An asparagine in a loop of the Vibrio YubB ferredoxin-like domain-containing protein stood out at this binding site, lying beside an exposed β-strand and a helix. An 88-residue minibinder was modelled against these elements and altered in rounds, each beginning from the best design so far, the template. All structures and effects described here were computed from predicted interfaces, and none was measured.

Target sequence: MSNRIINIIEFKTEDLAHASSIIEFISNENNELDFNRLIPSPEYLKVLEEKNSSCHVEQDSDWNYKHWYSKWNAWHSEFKLEEKYEYVYGRISFISFNSIPYPIFIALSEKFHQIRFKVRFADQFDFGSYCGFLVFQNGQEIDRHTSPNGFESDEHYYYWLDIAMSVC

Starting binder: MSLEEEAEEIIKEAKEKGAKIKKLIIERKSERDENGEKYPETKVRLEVEDDDGNEYEVVFRAYNKEDKRLIYEVAKRILEELKEEEEE

Co-folded model of the target and the binder:
Amino acid sequence: MSNRIINIIEFKTEDLAHASSIIEFISNENNELDFNRLIPSPEYLKVLEEKNSSCHVEQDSDWNYKHWYSKWNAWHSEFKLEEKYEYVYGRISFISFNSIPYPIFIALSEKFHQIRFKVRFADQFDFGSYCGFLVFQNGQEIDRHTSPNGFESDEHYYYWLDIAMSVC
Amino acid sequence: MSLEEEAEEIIKEAKEKGAKIKKLIIERKSERDENGEKYPETKVRLEVEDDDGNEYEVVFRAYNKEDKRLIYEVAKRILEELKEEEEE
């Protein structure tokens, strides 16, 4: 069973048209986030998915881990745009598997190079041990505040637990 | 009644009450019908406050690309007519 990672991408644009174009580009016809829009999988994997929609796990896993860092495409994606004052605030939530899809965030920020993307994340079940935020712009990580590999005290652990719970 | 006619009535009633638009919110997700088949849902919400401080929402929903474009246009028109830009 793969670990489910909750991801929340936050961004700001100056108008609704720009924010909408980002959402339209990365989503499919069913309003689902689709990693293929940013890092397309090879054609042979697409054919296998069509023929074995319930049984193609092993072949997709190797390529997906390497190129998306996530075992599967995004699950349970939701999009929200809020126009407030002089800005439009965008929020994209979804589940990835085993890891945040780091290459996807790089590709997103590269495609929309003027936009700063803040990504908050937490392991859905292993609170505090894999959580935090990263910031991406123009194809680069520009900031990071992520949990350590271990905790030095109960206060250290509760700090990260609180951050993880704010994502969940 | 057409969506455009509904929008005009909303604007007229809102102006009579001195109502202004506080927020425009767009939400998008995938839904499933009773047969388990996926379809898109796009929802546009306008948060409204009248002169008495009463708050309510005007909500438009679309389940395809064509209707999505229409509800964006209608919501934008309502927003433009009911913005807080009171200084003339």
């Amino acid at each position: 069973m793969s670990n489910r990672i909750i991801n929340i991408i936050e961004f700001k644009t100056e108008d609704l048209a720009h924010a909408s174009s980002i959402i339209e580009f990365i989503s499919n016809e069913n309003n689902e986030l689709d990693f293929n829009r940013l890092i397309p999988s090879p054609e042979y994997l697409k054919v296998l998915e069509e023929k074995n929609s319930s049984c193609h796990v092993e072949q997709d896993s190797d390529w997906n881990y390497k190129h998306w860092y996530s075992k599967w495409n995004a699950w349970h994606s939701e999009f929200k745009l809020e126009e407030k004052y002089e800005y439009v605030y965008g929020r994209i939530s979804f589940i990835s598997f085993n890891s945040i899809p780091y290459p996807i965030f790089i590709a997103l920020s590269e495609k929309f190079h003027q936009i700063r993307f803040k990504v908050r994340f937490a392991d859905q079940f292993d609170f505090g041990s894999y959580c935090g935020f990263l910031v991406f712009q123009n194809g680069q990580e520009i900031d990071r505040h992520t949990s350590p590999n271990g905790f030095e005290s109960d206060e250290h652990y509760y700090y990260w637990l609180d951050i993880a719970m704010s994502v969940c | 009644m057409s969506l455009e006619e509904e929008a005009e009535e909303i604007i007229k009633e809102a102006k009579e009450k001195g109502a202004k638009i506080k927020k425009l919110i767009i939400e998008r997700k995938s839904e499933r019908d009773e047969n388990g088949e996926k379809y898109p849902e796009t929802k546009v919400r306008l948060e409204v406050e009248d002169d008495d401080g009463n708050e309510y929402e005007v909500v438009f929903r679309a389940y395809n690309k064509e209707d999505k474009r229409l509800i964006y246009e209608v919501a934008k028109r309502i927003l433009e007519e009911l913005k807080e830009e009171e200084e003339e």

The binder's first strand paired with the target's strand, joining the backbones of binder Leu24, Ile26 and Arg28 to those of target Glu83, Leu81 and Phe79. The loop asparagine, target Asn31, was hydrogen-bonded to binder Arg28, Lys29, Glu41 and Thr42.

The first round combined p.Leu24Trp with p.Leu79Phe. Binder Leu24 had paired with the backbone of target Glu83, which binder Leu79 only grazed. The variant was predicted to reduce binding relative to the template. The tryptophan kept the pairing, added a hydrogen bond to Glu83 and lay against both it and target Leu16, while the phenylalanine also met Glu83. These added contacts did not explain the decline, and both leucines stayed.

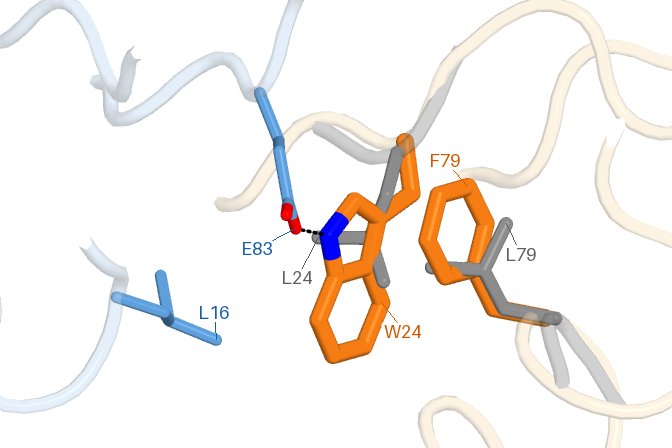
Substitutions p.Leu24Trp and p.Leu79Phe near target Leu16 and Glu83, with old side chains gray, new ones orange and target residues blue. The close-ups each come from a single predicted structure, whose polar contacts are dashed; a bond that most other predictions lack is treated as absent in the text.

Next came p.Tyr39Lys with p.Pro40Val, in the binder's second strand. Tyr39 had brushed target Asn30, and Pro40 had rested on target Asn30 and Asn31. Predicted binding fell steeply. The variant could not be placed reliably on the target, and either substitution might have been responsible. Neither was kept.

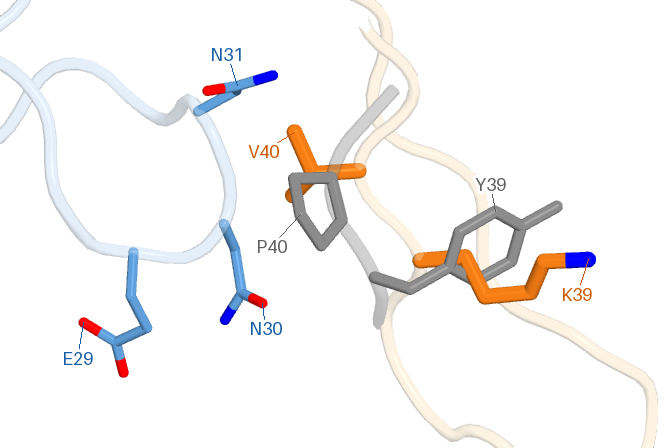
Substitutions p.Tyr39Lys and p.Pro40Val, overlaid on the template's pose beside target Glu29, Asn30 and Asn31.

Round three made p.Ile26Leu, at a binder strand residue that touched target Leu16 and paired with target Leu81. The predicted effect was weaker binding. The leucine preserved the pairing but leaned on Leu81, while binder Tyr72 took up contact with Leu16. Isoleucine branches closer to the backbone and favors strands, so it may have fitted better here, and it was retained.

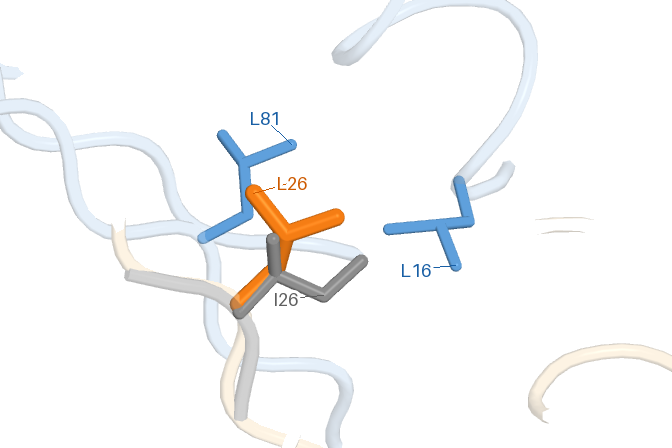
Substitution p.Ile26Leu with target Leu16 and Leu81.

Round four joined p.Ile25Glu to p.Lys38Arg. Binder Ile25 had lain across target Lys80 and Glu82, and binder Lys38 had formed a salt bridge with target Glu32. The computed verdict was unfavorable. Arginine kept that bridge, and the glutamate gained one to Lys80 but also approached the like-charged Glu82. Repulsion may have offset the attraction, although the substitutions could not be judged separately. The template stood.

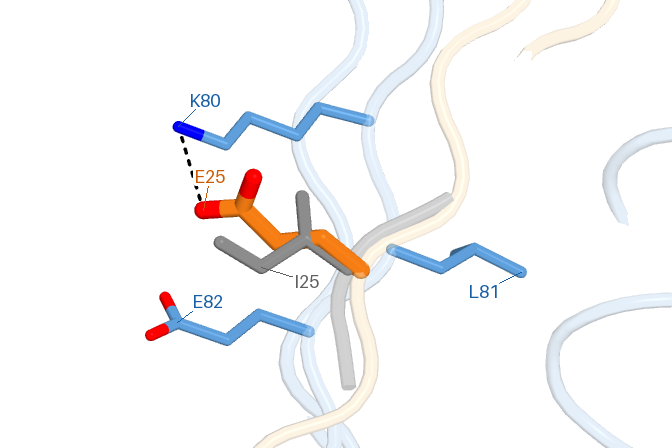
Substitution p.Ile25Glu facing target Lys80, Leu81 and Glu82.

Round five paired p.Glu27Ser with p.Lys38Arg, replacing the binder glutamate that rested on target Lys80 and the lysine bridged to target Glu32. Together they appeared to disfavor binding in the model. The short serine scarcely reached target Phe79 and Lys80, while arginine again held the bridge. Both variants carrying Arg38 had thus been set aside, but it was never tested alone.

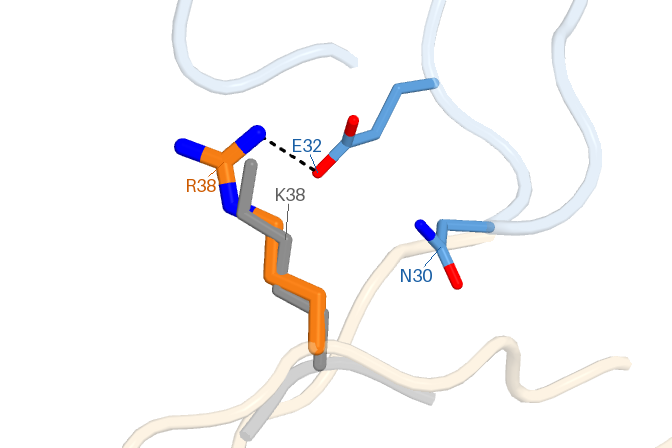
Substitution p.Lys38Arg beside target Asn30 and Glu32.

In round six, p.Lys29Asn accompanied p.Pro40Gly. Binder Lys29 had touched target Glu78 and bonded through its backbone to target Asn31, and Pro40 had covered target Asn30 and Asn31. The pair was expected to reduce binding. Asparagine kept the backbone bond but lost Glu78, and glycine only skimmed the loop. Binder Lys68 also left target Glu24 for the backbone of target Glu29. Shortening both side chains probably cost useful packing, and the template was unchanged.

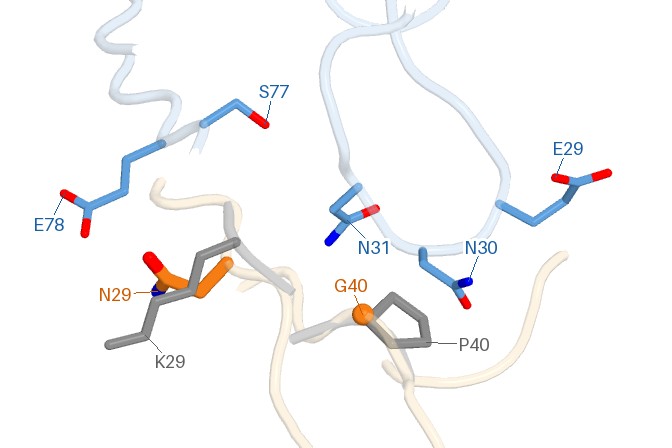
Substitutions p.Lys29Asn and p.Pro40Gly among target Glu29, Asn30, Asn31, Ser77 and Glu78.

Round seven made p.Pro40Ala alone, again removing the ring that lay on target Asn30 and Asn31. Modelled binding dropped sharply. No dependable placement emerged, and proline was kept. With the valine and glycine variants, this suggested that its ring supplied both a close fit and a restrained backbone. Why the glycine variant had suffered less was unclear.

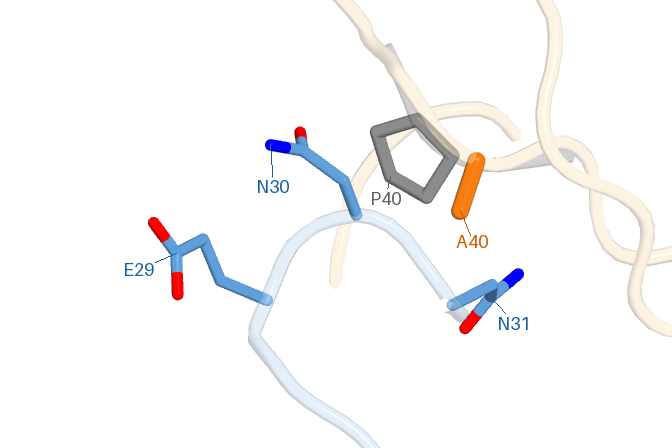
Substitution p.Pro40Ala, overlaid on the template's pose beside target Glu29, Asn30 and Asn31.

Round eight introduced p.Arg28Phe in the binder's first strand. The arginine had contacted target Ile23, Asn31 and Phe79, with a salt bridge to target Glu24 and hydrogen bonds to Ser27 and Asn31. The predicted effect was stronger binding. Phenylalanine gave up those polar links but kept the packing and strand pairing, and also reached target Leu81. Binder Lys68 exchanged its bridge to Glu24 for a hydrogen bond to Asn31. A pocket lined by isoleucine, phenylalanine and leucine probably suited an aromatic ring better than a charge, which is costly to strip of water. This variant became the template.

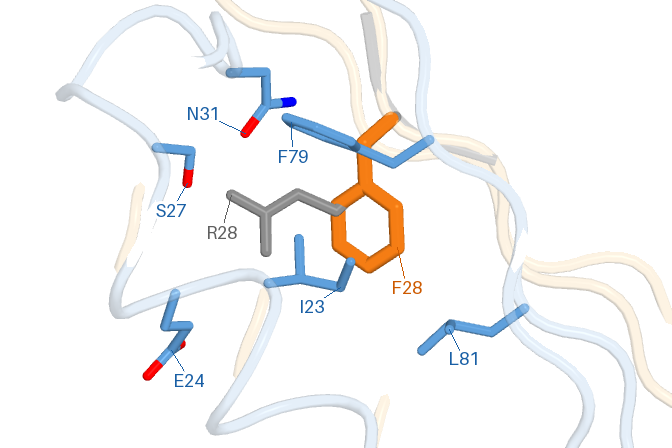
Substitution p.Arg28Phe among target Ile23, Glu24, Ser27, Asn31, Phe79 and Leu81.

Round nine made p.Glu27Ile, where the binder's glutamate now only grazed target Phe79 and Lys80. The computed verdict was neutral. Isoleucine settled against target Glu78, but a hydrocarbon beside this charged residue seemed to offer little, and it was not adopted.

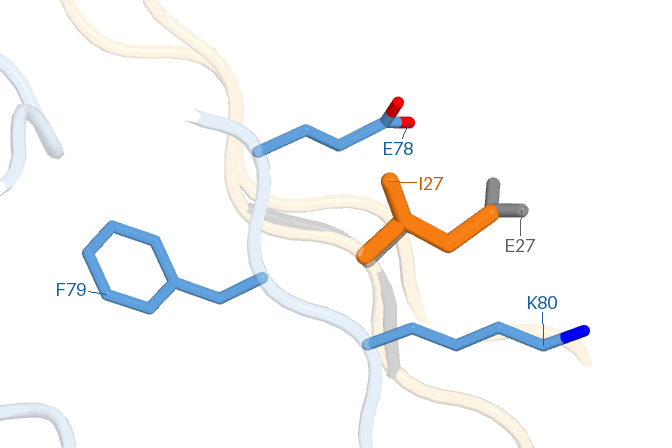
Substitution p.Glu27Ile opposite target Glu78, Phe79 and Lys80.

Round ten combined p.Ile25Lys and p.Glu27Trp. Binder Ile25 had spanned target Lys80 and Glu82, while Glu27 made only glancing contact. In the prediction, the pair strongly disfavored binding. The lysine touched only Glu82, and the tryptophan lay on target Glu78 and Lys80, hydrogen-bonding to the former. The binder shifted, gaining salt bridges elsewhere but pulling its Lys23 from target Glu82 and its Ile26 from target Leu16. The bulky ring, a positive charge near Lys80, or both may have displaced it. The variant was dropped.

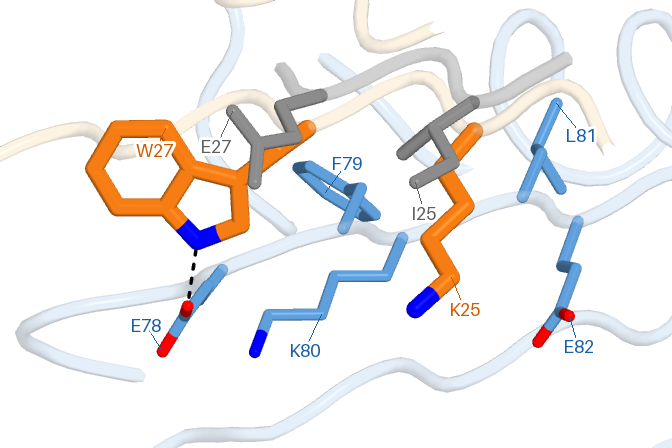
Substitutions p.Ile25Lys and p.Glu27Trp along target Glu78, Phe79, Lys80, Leu81 and Glu82.

Round eleven brought p.Phe28Trp with p.Tyr72Met. Binder Phe28 had occupied the hydrophobic pocket, and Tyr72, on the binder's second helix, had touched target Leu16 and Ser20 and bonded to the backbone of Ala17. The variant did essentially nothing to predicted binding. Tryptophan preserved the pocket contacts and added a hydrogen bond to target Glu24, whereas methionine just brushed Ser20. The pocket seemed to accept a larger ring, though a gain and a loss could have cancelled. The template stayed.

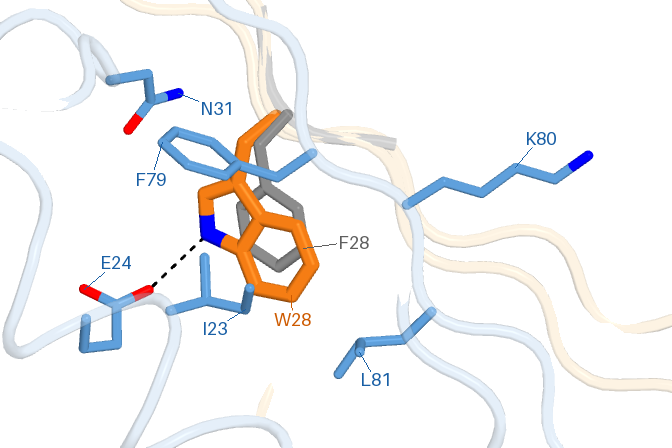
Substitution p.Phe28Trp among target Ile23, Glu24, Asn31, Phe79, Lys80 and Leu81.

Round twelve placed p.Tyr72Ile and p.Glu80Lys in the binder's second helix. Tyr72 had lain along target Leu16, Ala17 and Ser20, while binder Glu80 had no lasting target contact. Predicted binding went up. Isoleucine hardly reached Ser20 and the new lysine found no steady partner, yet binder Lys76 now met target Ala17, and binder Lys83 bonded to the backbone of target Tyr85. The helix may have seated better, or the charge reversal may have suited this glutamate-rich surface. Neither substitution could be credited alone, and both entered the template.

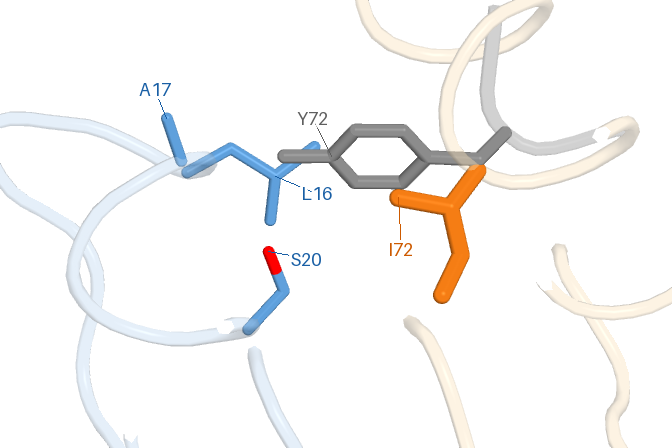
Substitution p.Tyr72Ile facing target Leu16, Ala17 and Ser20.

Round thirteen made p.Lys23Arg and p.Lys29Arg. Binder Lys23 had by then only slight contact with target Glu82, and Lys29 engaged target Asn31 and Glu78. Binding was expected to be neither stronger nor weaker. Arg29 reproduced the lysine's contacts, and Arg23 bridged to Glu82 but neared the positive target Lys80, perhaps cancelling the benefit. Both lysines remained.

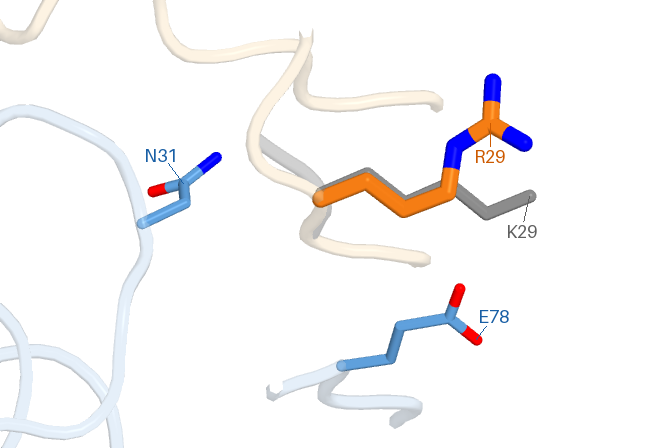
Substitution p.Lys29Arg beside target Asn31 and Glu78.

Round fourteen coupled p.Thr42Ser with p.Lys83Arg. Binder Thr42 had hydrogen-bonded to target Asn31, and binder Lys83 had bridged to target Glu83 and bonded to the backbone of Tyr85. The modelled verdict was neutral. The bond to Asn31 and the salt bridge survived, while the Tyr85 bond and a few neighboring contacts lapsed. Conserving hydroxyl and charge was apparently sufficient, but the template was not replaced.

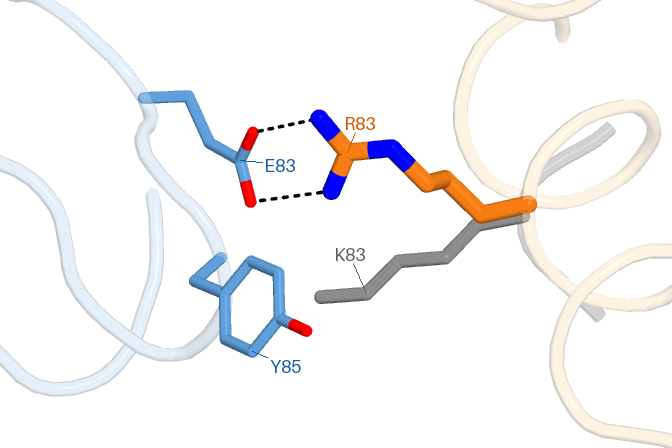
Substitution p.Lys83Arg beside target Glu83 and Tyr85.

Round fifteen combined p.Phe28Glu and p.Lys83Ile, replacing the binder's ring in the pocket and its lysine linked to target Glu83 and Tyr85. Together they appeared to disfavor predicted binding severely. The model found no trustworthy arrangement of the complex. A carboxylate among hydrophobic residues was a plausible cause, though isoleucine also could not form the lysine's salt bridge. Both were discarded.

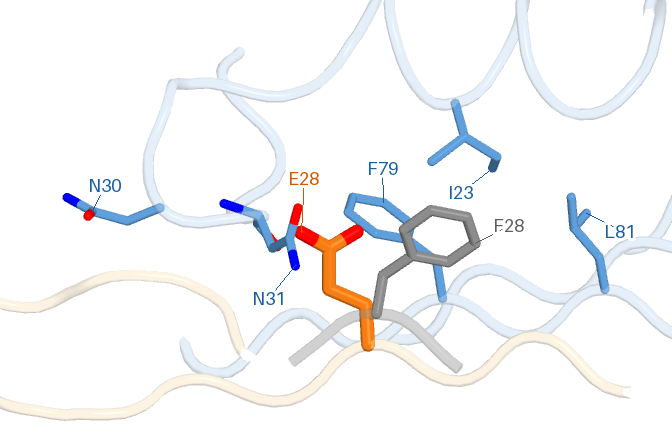
Substitution p.Phe28Glu, overlaid on the template's pose among target Ile23, Asn30, Asn31, Phe79 and Leu81.

Round sixteen isolated p.Lys23Arg, at the binder lysine that grazed target Glu82. It did essentially nothing to computed binding. Arginine lay against Glu82 and formed a salt bridge, but again approached target Lys80, and binder Lys76 lost target Ala17. These changes may have balanced, and lysine was kept.

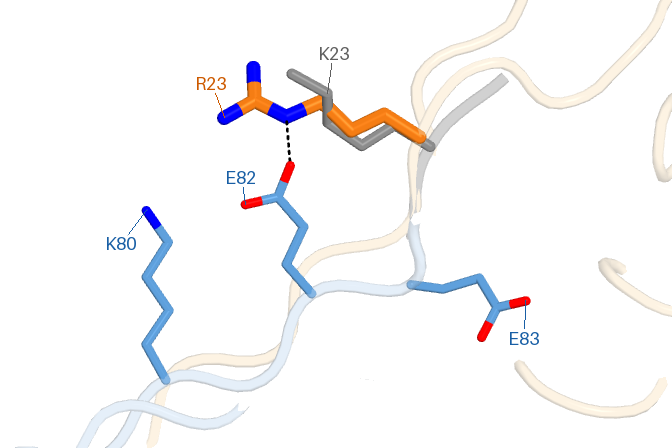
Substitution p.Lys23Arg near target Lys80, Glu82 and Glu83.

Round seventeen isolated p.Thr42Ser, at the binder threonine hydrogen-bonded to target Asn31. Predicted binding stayed put. Serine made the same bond, which suggested that threonine's methyl group contributed little, and the template stood.

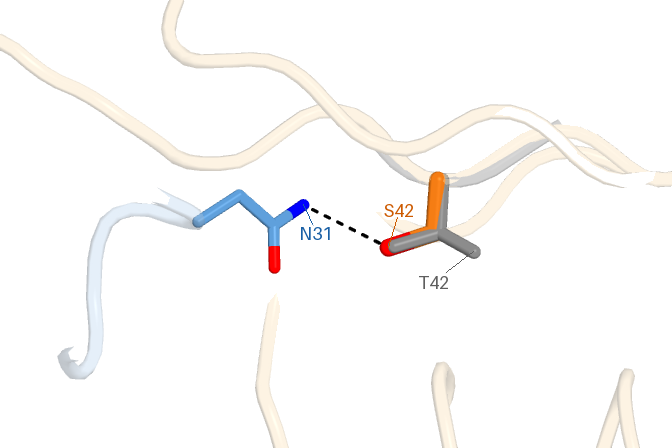
Substitution p.Thr42Ser beside target Asn31.

The best design was therefore that of round twelve, carrying p.Arg28Phe, p.Tyr72Ile and p.Glu80Lys. It had a confidently modelled interface and was predicted to bind far better than the starting design.

Final binder: MSLEEEAEEIIKEAKEKGAKIKKLIIEFKSERDENGEKYPETKVRLEVEDDDGNEYEVVFRAYNKEDKRLIIEVAKRILKELKEEEEE

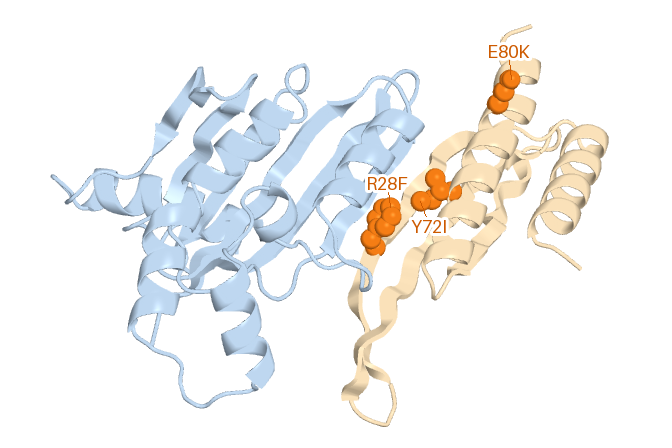
The final complex, with the target pale blue, the binder pale orange and the side chains that differ from the start as orange spheres.

The predictions favored a binder that paired with the target's strand through positions 24, 26 and 28, with isoleucine at 26 and an aromatic ring at 28 against target Ile23, Phe79 and Leu81. At the target's Asn31 loop they favored proline at binder position 40 and a hydroxyl at 42, with Lys38 retained opposite target Glu32. Lysine or arginine served at binder positions 29 and 83, facing target Glu78 and Glu83, and Ile72 with Lys80 was preferred as a pair in the binder's helix.

The clearest thing to avoid was replacing Pro40. Variants with a charge at binder position 25 or 28, or with aromatic rings at both 24 and 79, also fared worse in the models, although most carried a second change. Added salt bridges were no assurance of better predicted binding, and the one gain traceable to a single substitution came from trading polar links for hydrophobic fit.